Substitutions in a minibinder against a Fulvivirga DUF1987 protein

The target was a DUF1987 domain-containing protein from Fulvivirga.

Target sequence: MSKLFLEPTEDSPRILFNSDTGHLVIRGRSFMEDTSPFYFAIIEWLRDYFKNPKPYTLLELEFDYINSASYRMVVDVIGELNKYFVIGYIIEVRWGYYPDDECLAEMGEELKDMFDLPIQSNVIAS

Starting binder sequence: QTEAERIKENFQAFLENLEKAKEMFKKQGVSPEEQEKRLEPSKEKLIDKFLKALEKLLSGEGKKKQ

In silico complex, binder last:
Amino acid sequence: MSKLFLEPTEDSPRILFNSDTGHLVIRGRSFMEDTSPFYFAIIEWLRDYFKNPKPYTLLELEFDYINSASYRMVVDVIGELNKYFVIGYIIEVRWGYYPDDECLAEMGEELKDMFDLPIQSNVIAS
Amino acid sequence: QTEAERIKENFQAFLENLEKAKEMFKKQGVSPEEQEKRLEPSKEKLIDKFLKALEKLLSGEGKKKQ
């Protein structure tokens, strides 16, 4: 199983998906005009990873900024994980936001209510 | 295929993955306290979901017996 490491661009986040550890990170800004190709590649990677995943998988989401189109794709990404969670895979999501970002804080609380898998919404301390 | 078989298979997979995760954390030197902190949220949510699925199944089984 290959790793998925993508450098950030002006409008897309850094991706650090490590199949050897089960530690998956999306970090930065997401406001691409066409979000589908980027996030579908992530969803396809997840489908392949869950053919033989690590016994514990952690997805960390740390956005500086995310537009509504990207947020909807992130909901789809977490929804893909939730499909695996409900059939017995151990998965956790962490939604990190900086202290003065009330919009992202509210998004994190919203996500907890949408899914079965555990989502922790935490302030990023620096 | 049957709802009962699906519930059983999912719960068995959960138990297997839980044991594998504990073994993995032990090999990494993760303290038992930290292991429990990492695993408890998934255990609580998945056990609750399985209990609710069983409750729904038993309610449907009760209707068929009438």

All structures and binding changes described here were computed predictions, not laboratory measurements.

The first mutant combined A21L, P41M and K49H. Binder Ala21 had rested against target Pro55 and binder Pro41 against target Pro118, while binder Lys49 touched target Val86 and formed a salt bridge with Asp116. The substitutions probably impaired binding severely, and the starting design was retained. No reliable complex emerged, leaving crowding near Pro55 and loss of the salt bridge as possible causes.

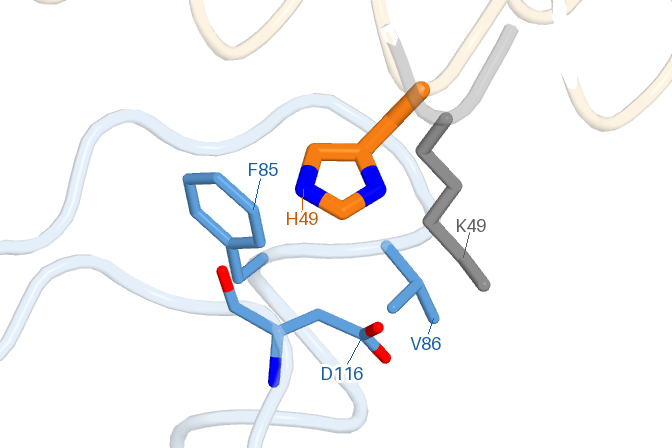
K49H overlaid on the earlier pose near target Phe85, Val86 and Asp116, with the old side chain gray, the new one orange and target residues blue. Each close-up shows one of several predicted models, with close polar atoms joined by dashes; the text follows the consensus of the predictions, so the two can differ.

N10S and N17D altered the binder's first helix, where Asn10 touched target Ile87, and Asn17 touched target Ile90 and hydrogen-bonded to the Gly88 backbone. Prediction placed this mutant below the starting design. Ser10 bonded to the Ile87 backbone, but Asp17 lost the Gly88 bond, perhaps because a carboxylate cannot donate one. Binder Lys45 gained a bond to the target's Asp116 backbone, while Lys49 lost its salt bridge and Phe14 left Gly88.

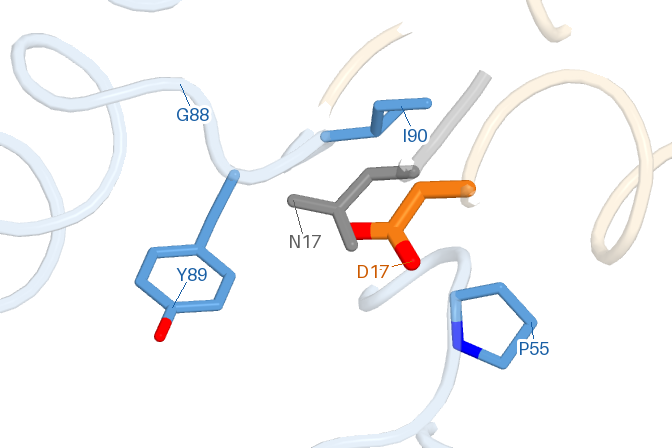
N17D with target Pro55, Gly88, Tyr89 and Ile90.

K49Y and K52R lay in the second helix, where binder Lys49 met target Val86 and Asp116 and binder Lys52 had no stable contact. The pair made predicted binding stronger and was carried forward as the best design so far. Tyr49 lay against Val86 and Asp116, while Arg52 took over the salt bridge. The combination may have added aromatic packing without sacrificing the charge pair.

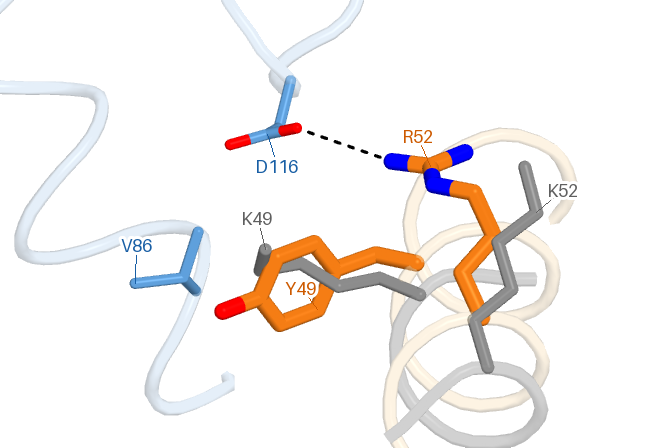
K49Y and K52R with target Val86 and Asp116.

E23Q and Q28M changed binder residues that lacked lasting contacts, and the accompanying S42I replaced a serine hydrogen-bonded to the target's Ile91 backbone. Predicted binding stayed about where it was, and the mutant was not kept. Ile42 nestled against target Tyr56, Ile90 and Pro118; binder Met24 reached Tyr56, and Pro41 left Pro118. Hydrophobic contact may have roughly offset the lost bond.

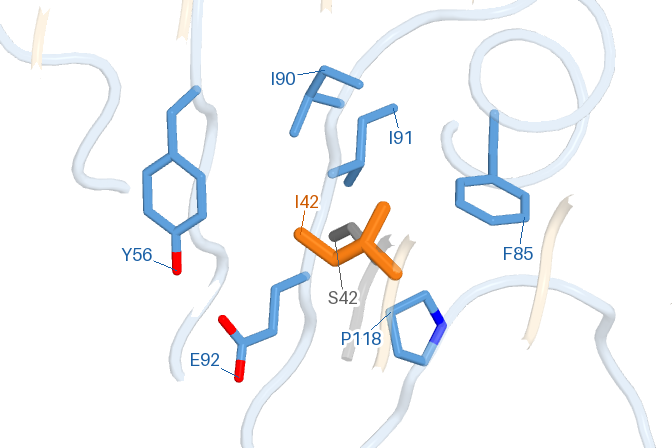
S42I with target Tyr56, Phe85, Ile90, Ile91, Glu92 and Pro118.

N17D was then joined by L39I and K45M. Binder Asn17 had bonded to target Gly88, Leu39 had grazed target Tyr56 and Ile90, and Lys45 had lain across target Phe85 and Pro118. The prediction: a much worse binder. With no dependable pose the cause was unclear, although both mutants carrying Asp17 had now fared poorly.

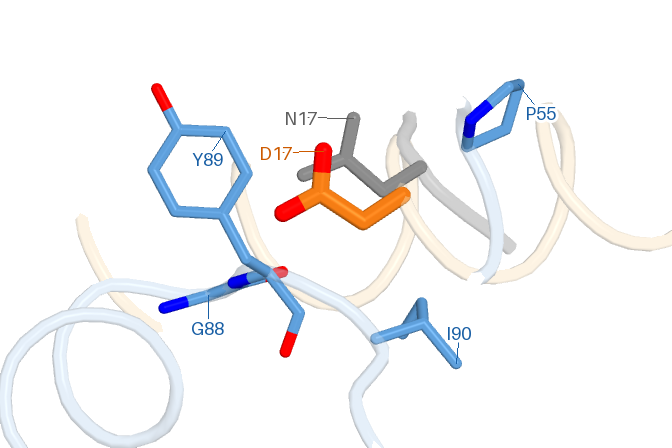
N17D overlaid on the earlier pose near target Pro55, Gly88, Tyr89 and Ile90.

N17Q, L18A and F25M replaced the binder's Gly88-bonding asparagine, a leucine at the edge of target Ile90 and a phenylalanine against target Tyr56. Swapped into the best design so far, they sharply impaired modelled binding. Gln17 touched Ile90 without bonding to Gly88, Ala18 remained marginal, and Met25 lost Tyr56. Binder Leu39 moved closer to Ile90, apparently too little to replace the hydrogen bond and aromatic contact.

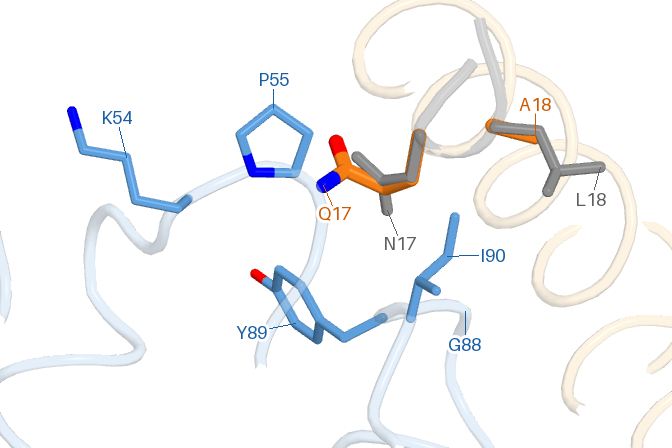
N17Q and L18A with target Lys54, Pro55, Gly88, Tyr89 and Ile90.

M24A shortened a binder side chain on target Pro55, and S42I again removed the bond to target Ile91. Together they probably made little difference to binding and were not adopted. Ala24 still touched Pro55, suggesting that a long side chain was unnecessary there. Ile42 met target Tyr56, Ile90, Glu92 and Pro118, while binder Pro41 again lost Pro118.

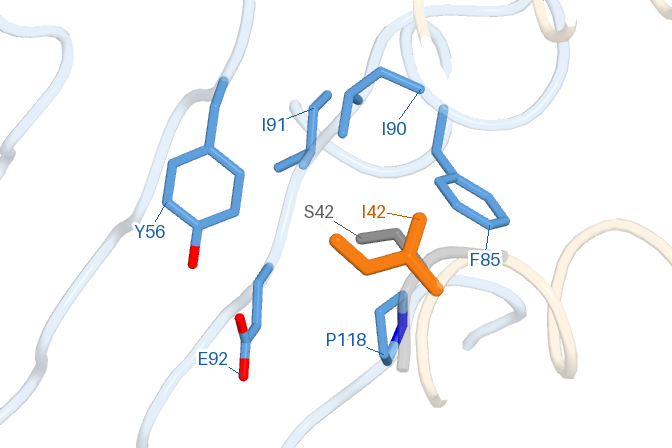
S42I with target Tyr56, Phe85, Ile90, Ile91, Glu92 and Pro118.

R38H and F50Y altered peripheral binder residues: Arg38 had brushed target Tyr56 and Glu92, and Phe50 had brushed target Val86. The model ranked the mutant below the best design so far. His38 settled against Tyr56, and Tyr50 hydrogen-bonded to the backbone of target Val86 and Gly88. These added contacts did not explain the decline.

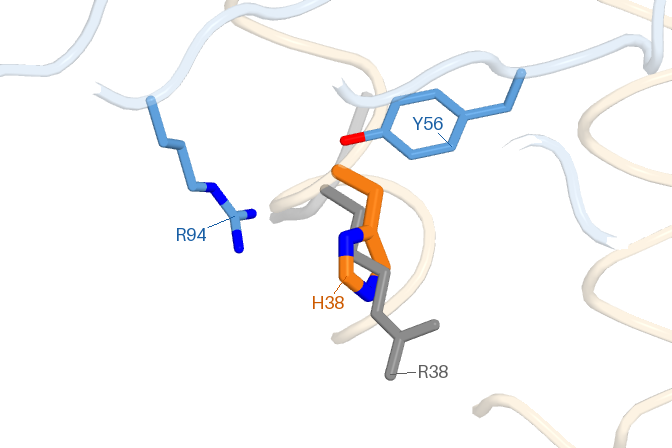
R38H with target Tyr56 and Arg94.

E40A, at a binder position with no stable contact, was paired with S42I at the serine bonded to target Ile91. The pair made predicted binding essentially no different and was set aside. Ala40 stayed clear of the target, Ile42 made the same contacts as it had alongside M24A, binder Met24 gained target Tyr56, and Pro41 lost target Pro118. The exchange of a hydrogen bond for packing again appeared even.

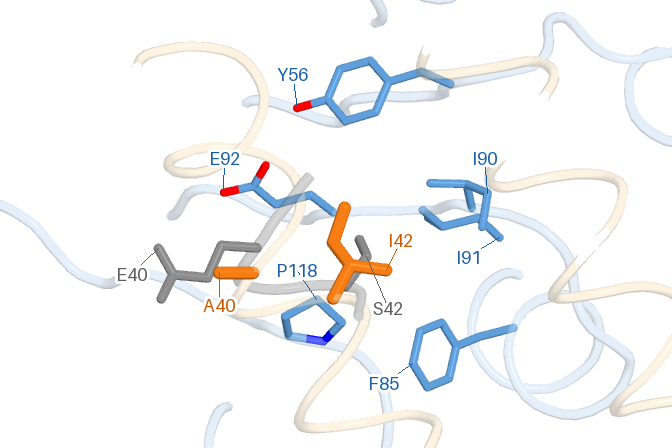
S42I and E40A with target Tyr56, Phe85, Ile90, Ile91, Glu92 and Pro118.

F25L replaced the binder ring against target Tyr56, and L46V shortened a leucine touching target Phe85 and Gly88. Predicted binding went down. Leu25 lost Tyr56, and Val46 retained only Phe85. Binder Asn10 gained a bond to the target's Val86 backbone, but Ser42 lost its bond and Pro41 its contact. The missing ring may have contributed, as may valine's poor helix-forming tendency.

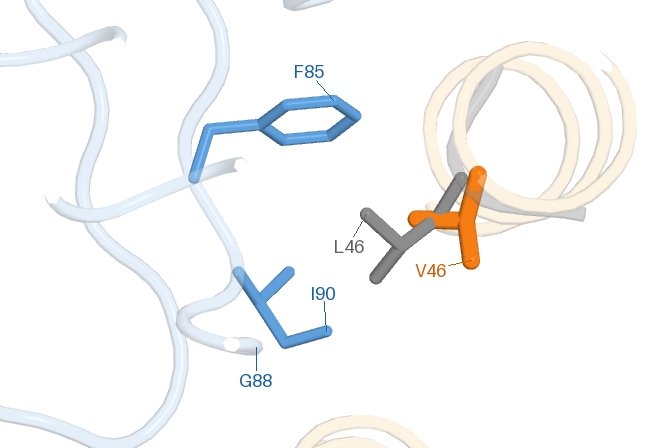
L46V with target Phe85, Gly88 and Ile90.

L18T and K45E changed binder Leu18, which skimmed target Ile90, and binder Lys45, which rested on target Phe85 and Pro118. The computed result: a worse binder. Both new residues kept the old contacts, so packing offered no explanation. Glu45 may have been repelled by nearby target Asp116, or Thr18 may have destabilized its helix.

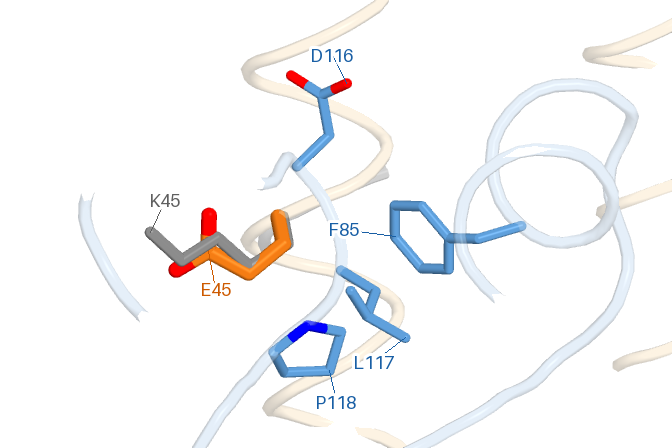
K45E with target Phe85, Asp116, Leu117 and Pro118.

N10L and K20I put hydrophobic residues where binder Asn10 touched target Ile87 and binder Lys20 touched target Pro55. Introduced into the best design so far, they weakened predicted binding. Leu10 reached target Val86 as well as Ile87, Ile20 stayed on Pro55, and binder Leu39 drew closer to target Ile90. The contacts did not account for the drop.

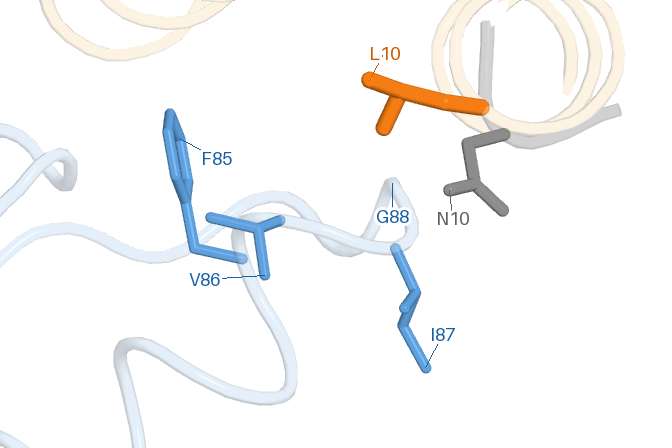
N10L with target Phe85, Val86, Ile87 and Gly88.

A13L, F14L and K20P all lay in the first helix. Binder Ala13 had grazed target Ile87 and Gly88, Phe14 had covered target Gly88 and Ile90, and Lys20 had touched target Pro55. The substitutions probably impaired binding greatly. The model could not place the binder reliably. A mid-helix proline was a plausible cause, since it breaks backbone hydrogen bonding, although its effect was not isolated.

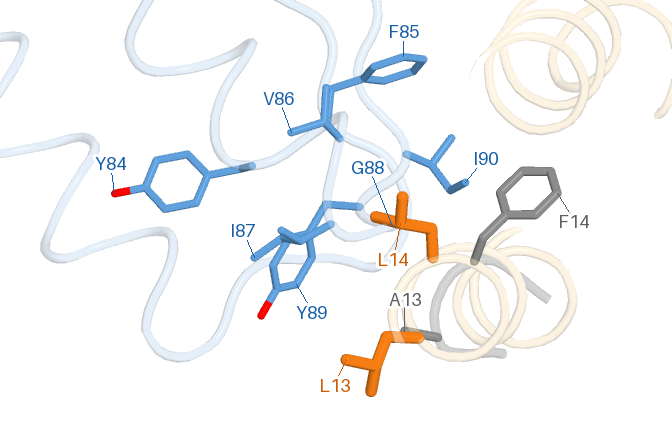
F14L and A13L overlaid on the earlier pose near target Tyr84 through Ile90.

F14Y, L39N and Y49S altered binder Phe14 over target Gly88 and Ile90, Leu39 near target Tyr56 and Ile90, and Tyr49 against target Val86 and Asp116. Prediction placed the mutant far below the best design so far, and no convincing complex formed. Adding polar groups near Ile90 while removing the ring beside Val86 may have eroded the hydrophobic face.

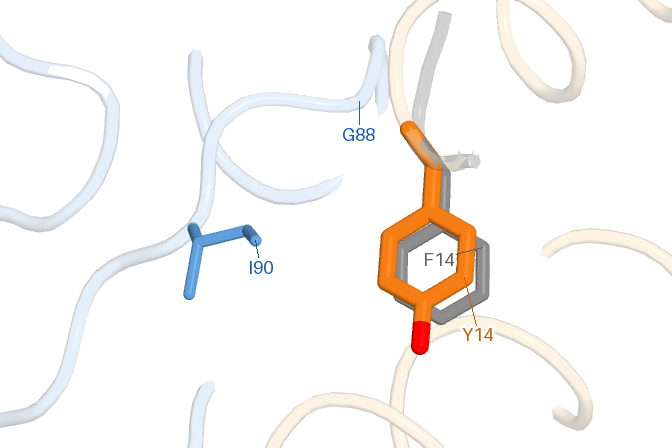
F14Y with target Gly88 and Ile90.

L18F and F25M changed the binder leucine bordering target Ile90 and the phenylalanine against target Tyr56. They made modelled binding weaker. Phe18 still scarcely reached Ile90, and Met25 this time kept Tyr56. Flexible methionine may have been a poorer partner than a ring, or Phe18 may have strained the packing between the binder's helices.

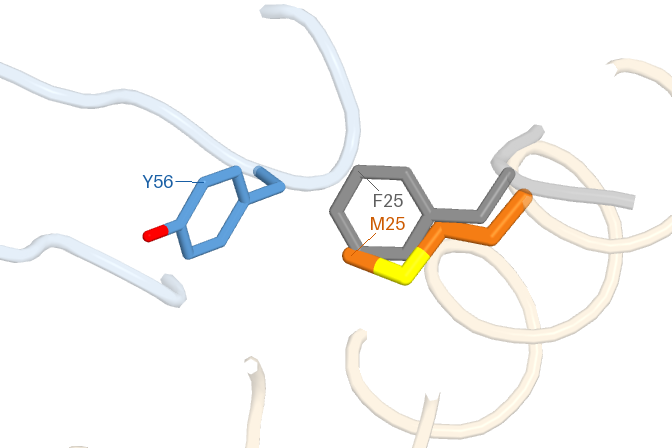
F25M with target Tyr56.

L39I and R52Y replaced binder Leu39, lightly touching target Tyr56 and Ile90, and binder Arg52, salt-bridged to target Asp116. Expected binding fell. Neither new residue held a stable contact. Loss of the charge pair was the likelier reason, although L39I had also appeared in an earlier weakened mutant.

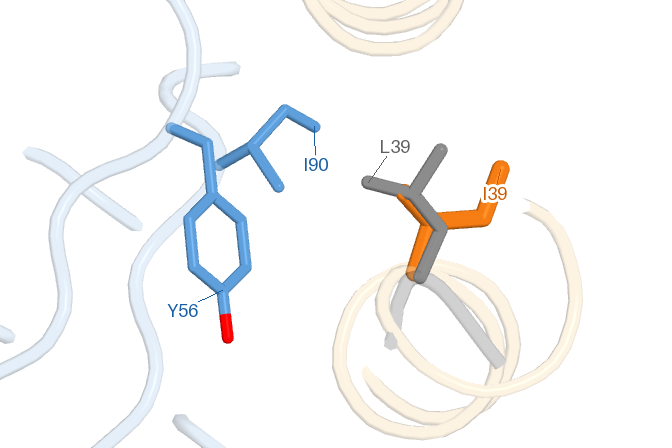
L39I with target Tyr56 and Ile90.

F25Y, P41I and Y49R changed binder Phe25 on target Tyr56, Pro41 on target Pro118, and Tyr49 on target Val86 and Asp116. The prediction: a far worse binder. No trustworthy pose was available to assign a cause. Each mutant that replaced Pro41 or Tyr49 had declined steeply, but always with other substitutions present.

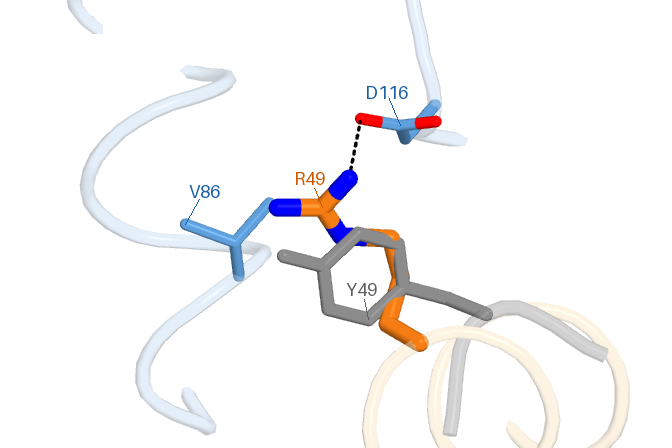
Y49R with target Val86 and Asp116.

S42I was next combined with E44R and L46A. Binder Ser42 had bonded to target Ile91, Glu44 had no lasting contact, and Leu46 had touched target Phe85 and Gly88. Swapped into the best design so far, the substitutions boosted predicted binding and were carried forward. Ile42 met target Tyr56, Ile90, Glu92 and Pro118, Ala46 retained only Phe85, and Arg44 remained off the interface. Binder Lys45 shifted from Phe85 to target Leu117, and Pro41 left Pro118. Because earlier S42I mutants had been neutral, the gain probably involved its companions. Helix-favoring Ala46 may have made room for Ile42, or Arg44 may have better complemented the target's acidic surface.

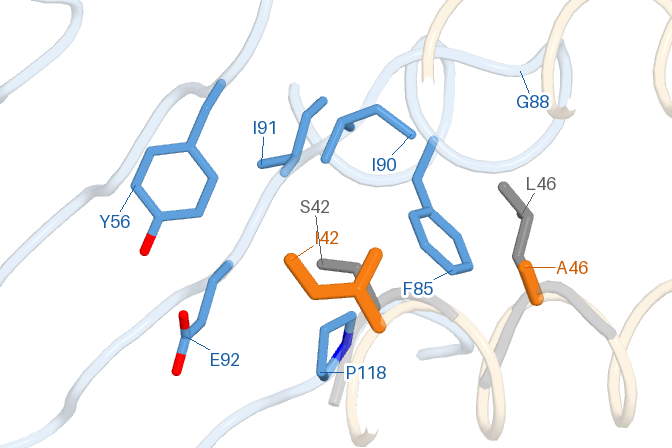
S42I and L46A with target Tyr56, Phe85, Gly88, Ile90, Ile91, Glu92 and Pro118.

L18Y and A21E placed larger, more polar side chains where binder Leu18 touched target Ile90 and binder Ala21 touched target Pro55. They probably impaired binding severely and were discarded. No credible pose emerged. As with A21L, a larger residue may not have fitted against Pro55, although Tyr18 could also have been responsible.

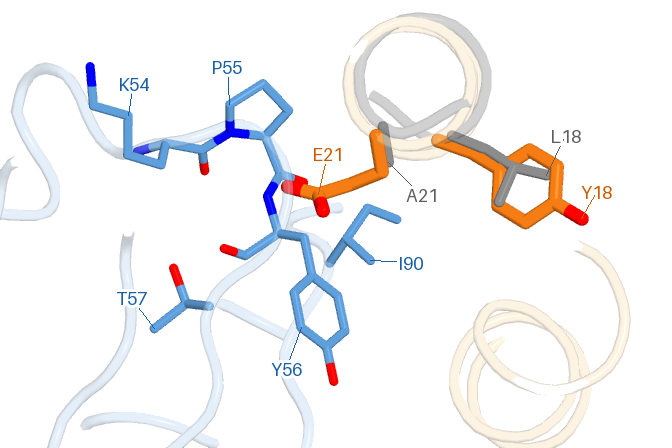
A21E and L18Y overlaid on the earlier pose near target Lys54, Pro55, Tyr56, Thr57 and Ile90.

The best design overall carried S42I, E44R, L46A, K49Y and K52R. It was predicted to bind far better than the starting design, with a confidently modelled interface.

Final binder sequence: QTEAERIKENFQAFLENLEKAKEMFKKQGVSPEEQEKRLEPIKRKAIDYFLRALEKLLSGEGKKKQ

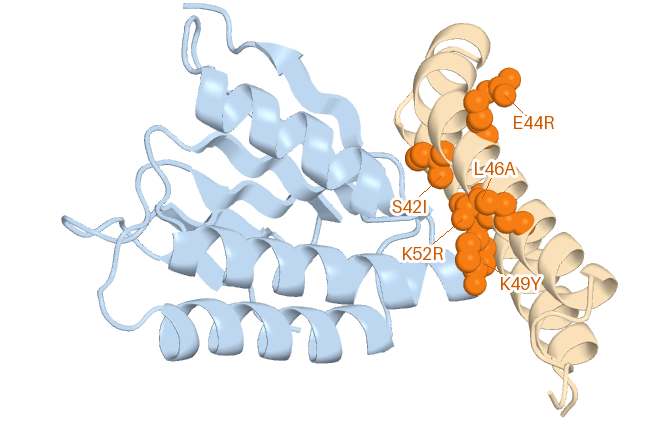
The final complex, with the target pale blue, the binder pale orange and side chains that differ from the start shown as orange spheres.

The predictions favored a largely hydrophobic face with a polar anchor on each helix. On the binder's first helix, Asn17 hydrogen-bonded to the target's Gly88 backbone, Phe14 and Leu18 covered target Ile90, small Ala21 sat against target Pro55, and Phe25 met target Tyr56. Binder Asn10 and Lys20 were best left polar, while position 24 tolerated alanine.

On the second helix, the predictions favored hydrophobic Ile42 between target Tyr56, Ile90 and Pro118 when it came with Arg44 and a small Ala46 against target Phe85. They also favored Lys45 along target Leu117 and Pro118, aromatic Tyr49 on target Val86, and positively charged Arg52 paired with target Asp116. The changes to avoid were replacing binder Asn17 or Phe25, enlarging Ala21, putting proline in the middle of the first helix, removing the positive charge at 45, and giving up the salt bridge. Since every mutant carried several substitutions, these preferences remained inferences from combinations.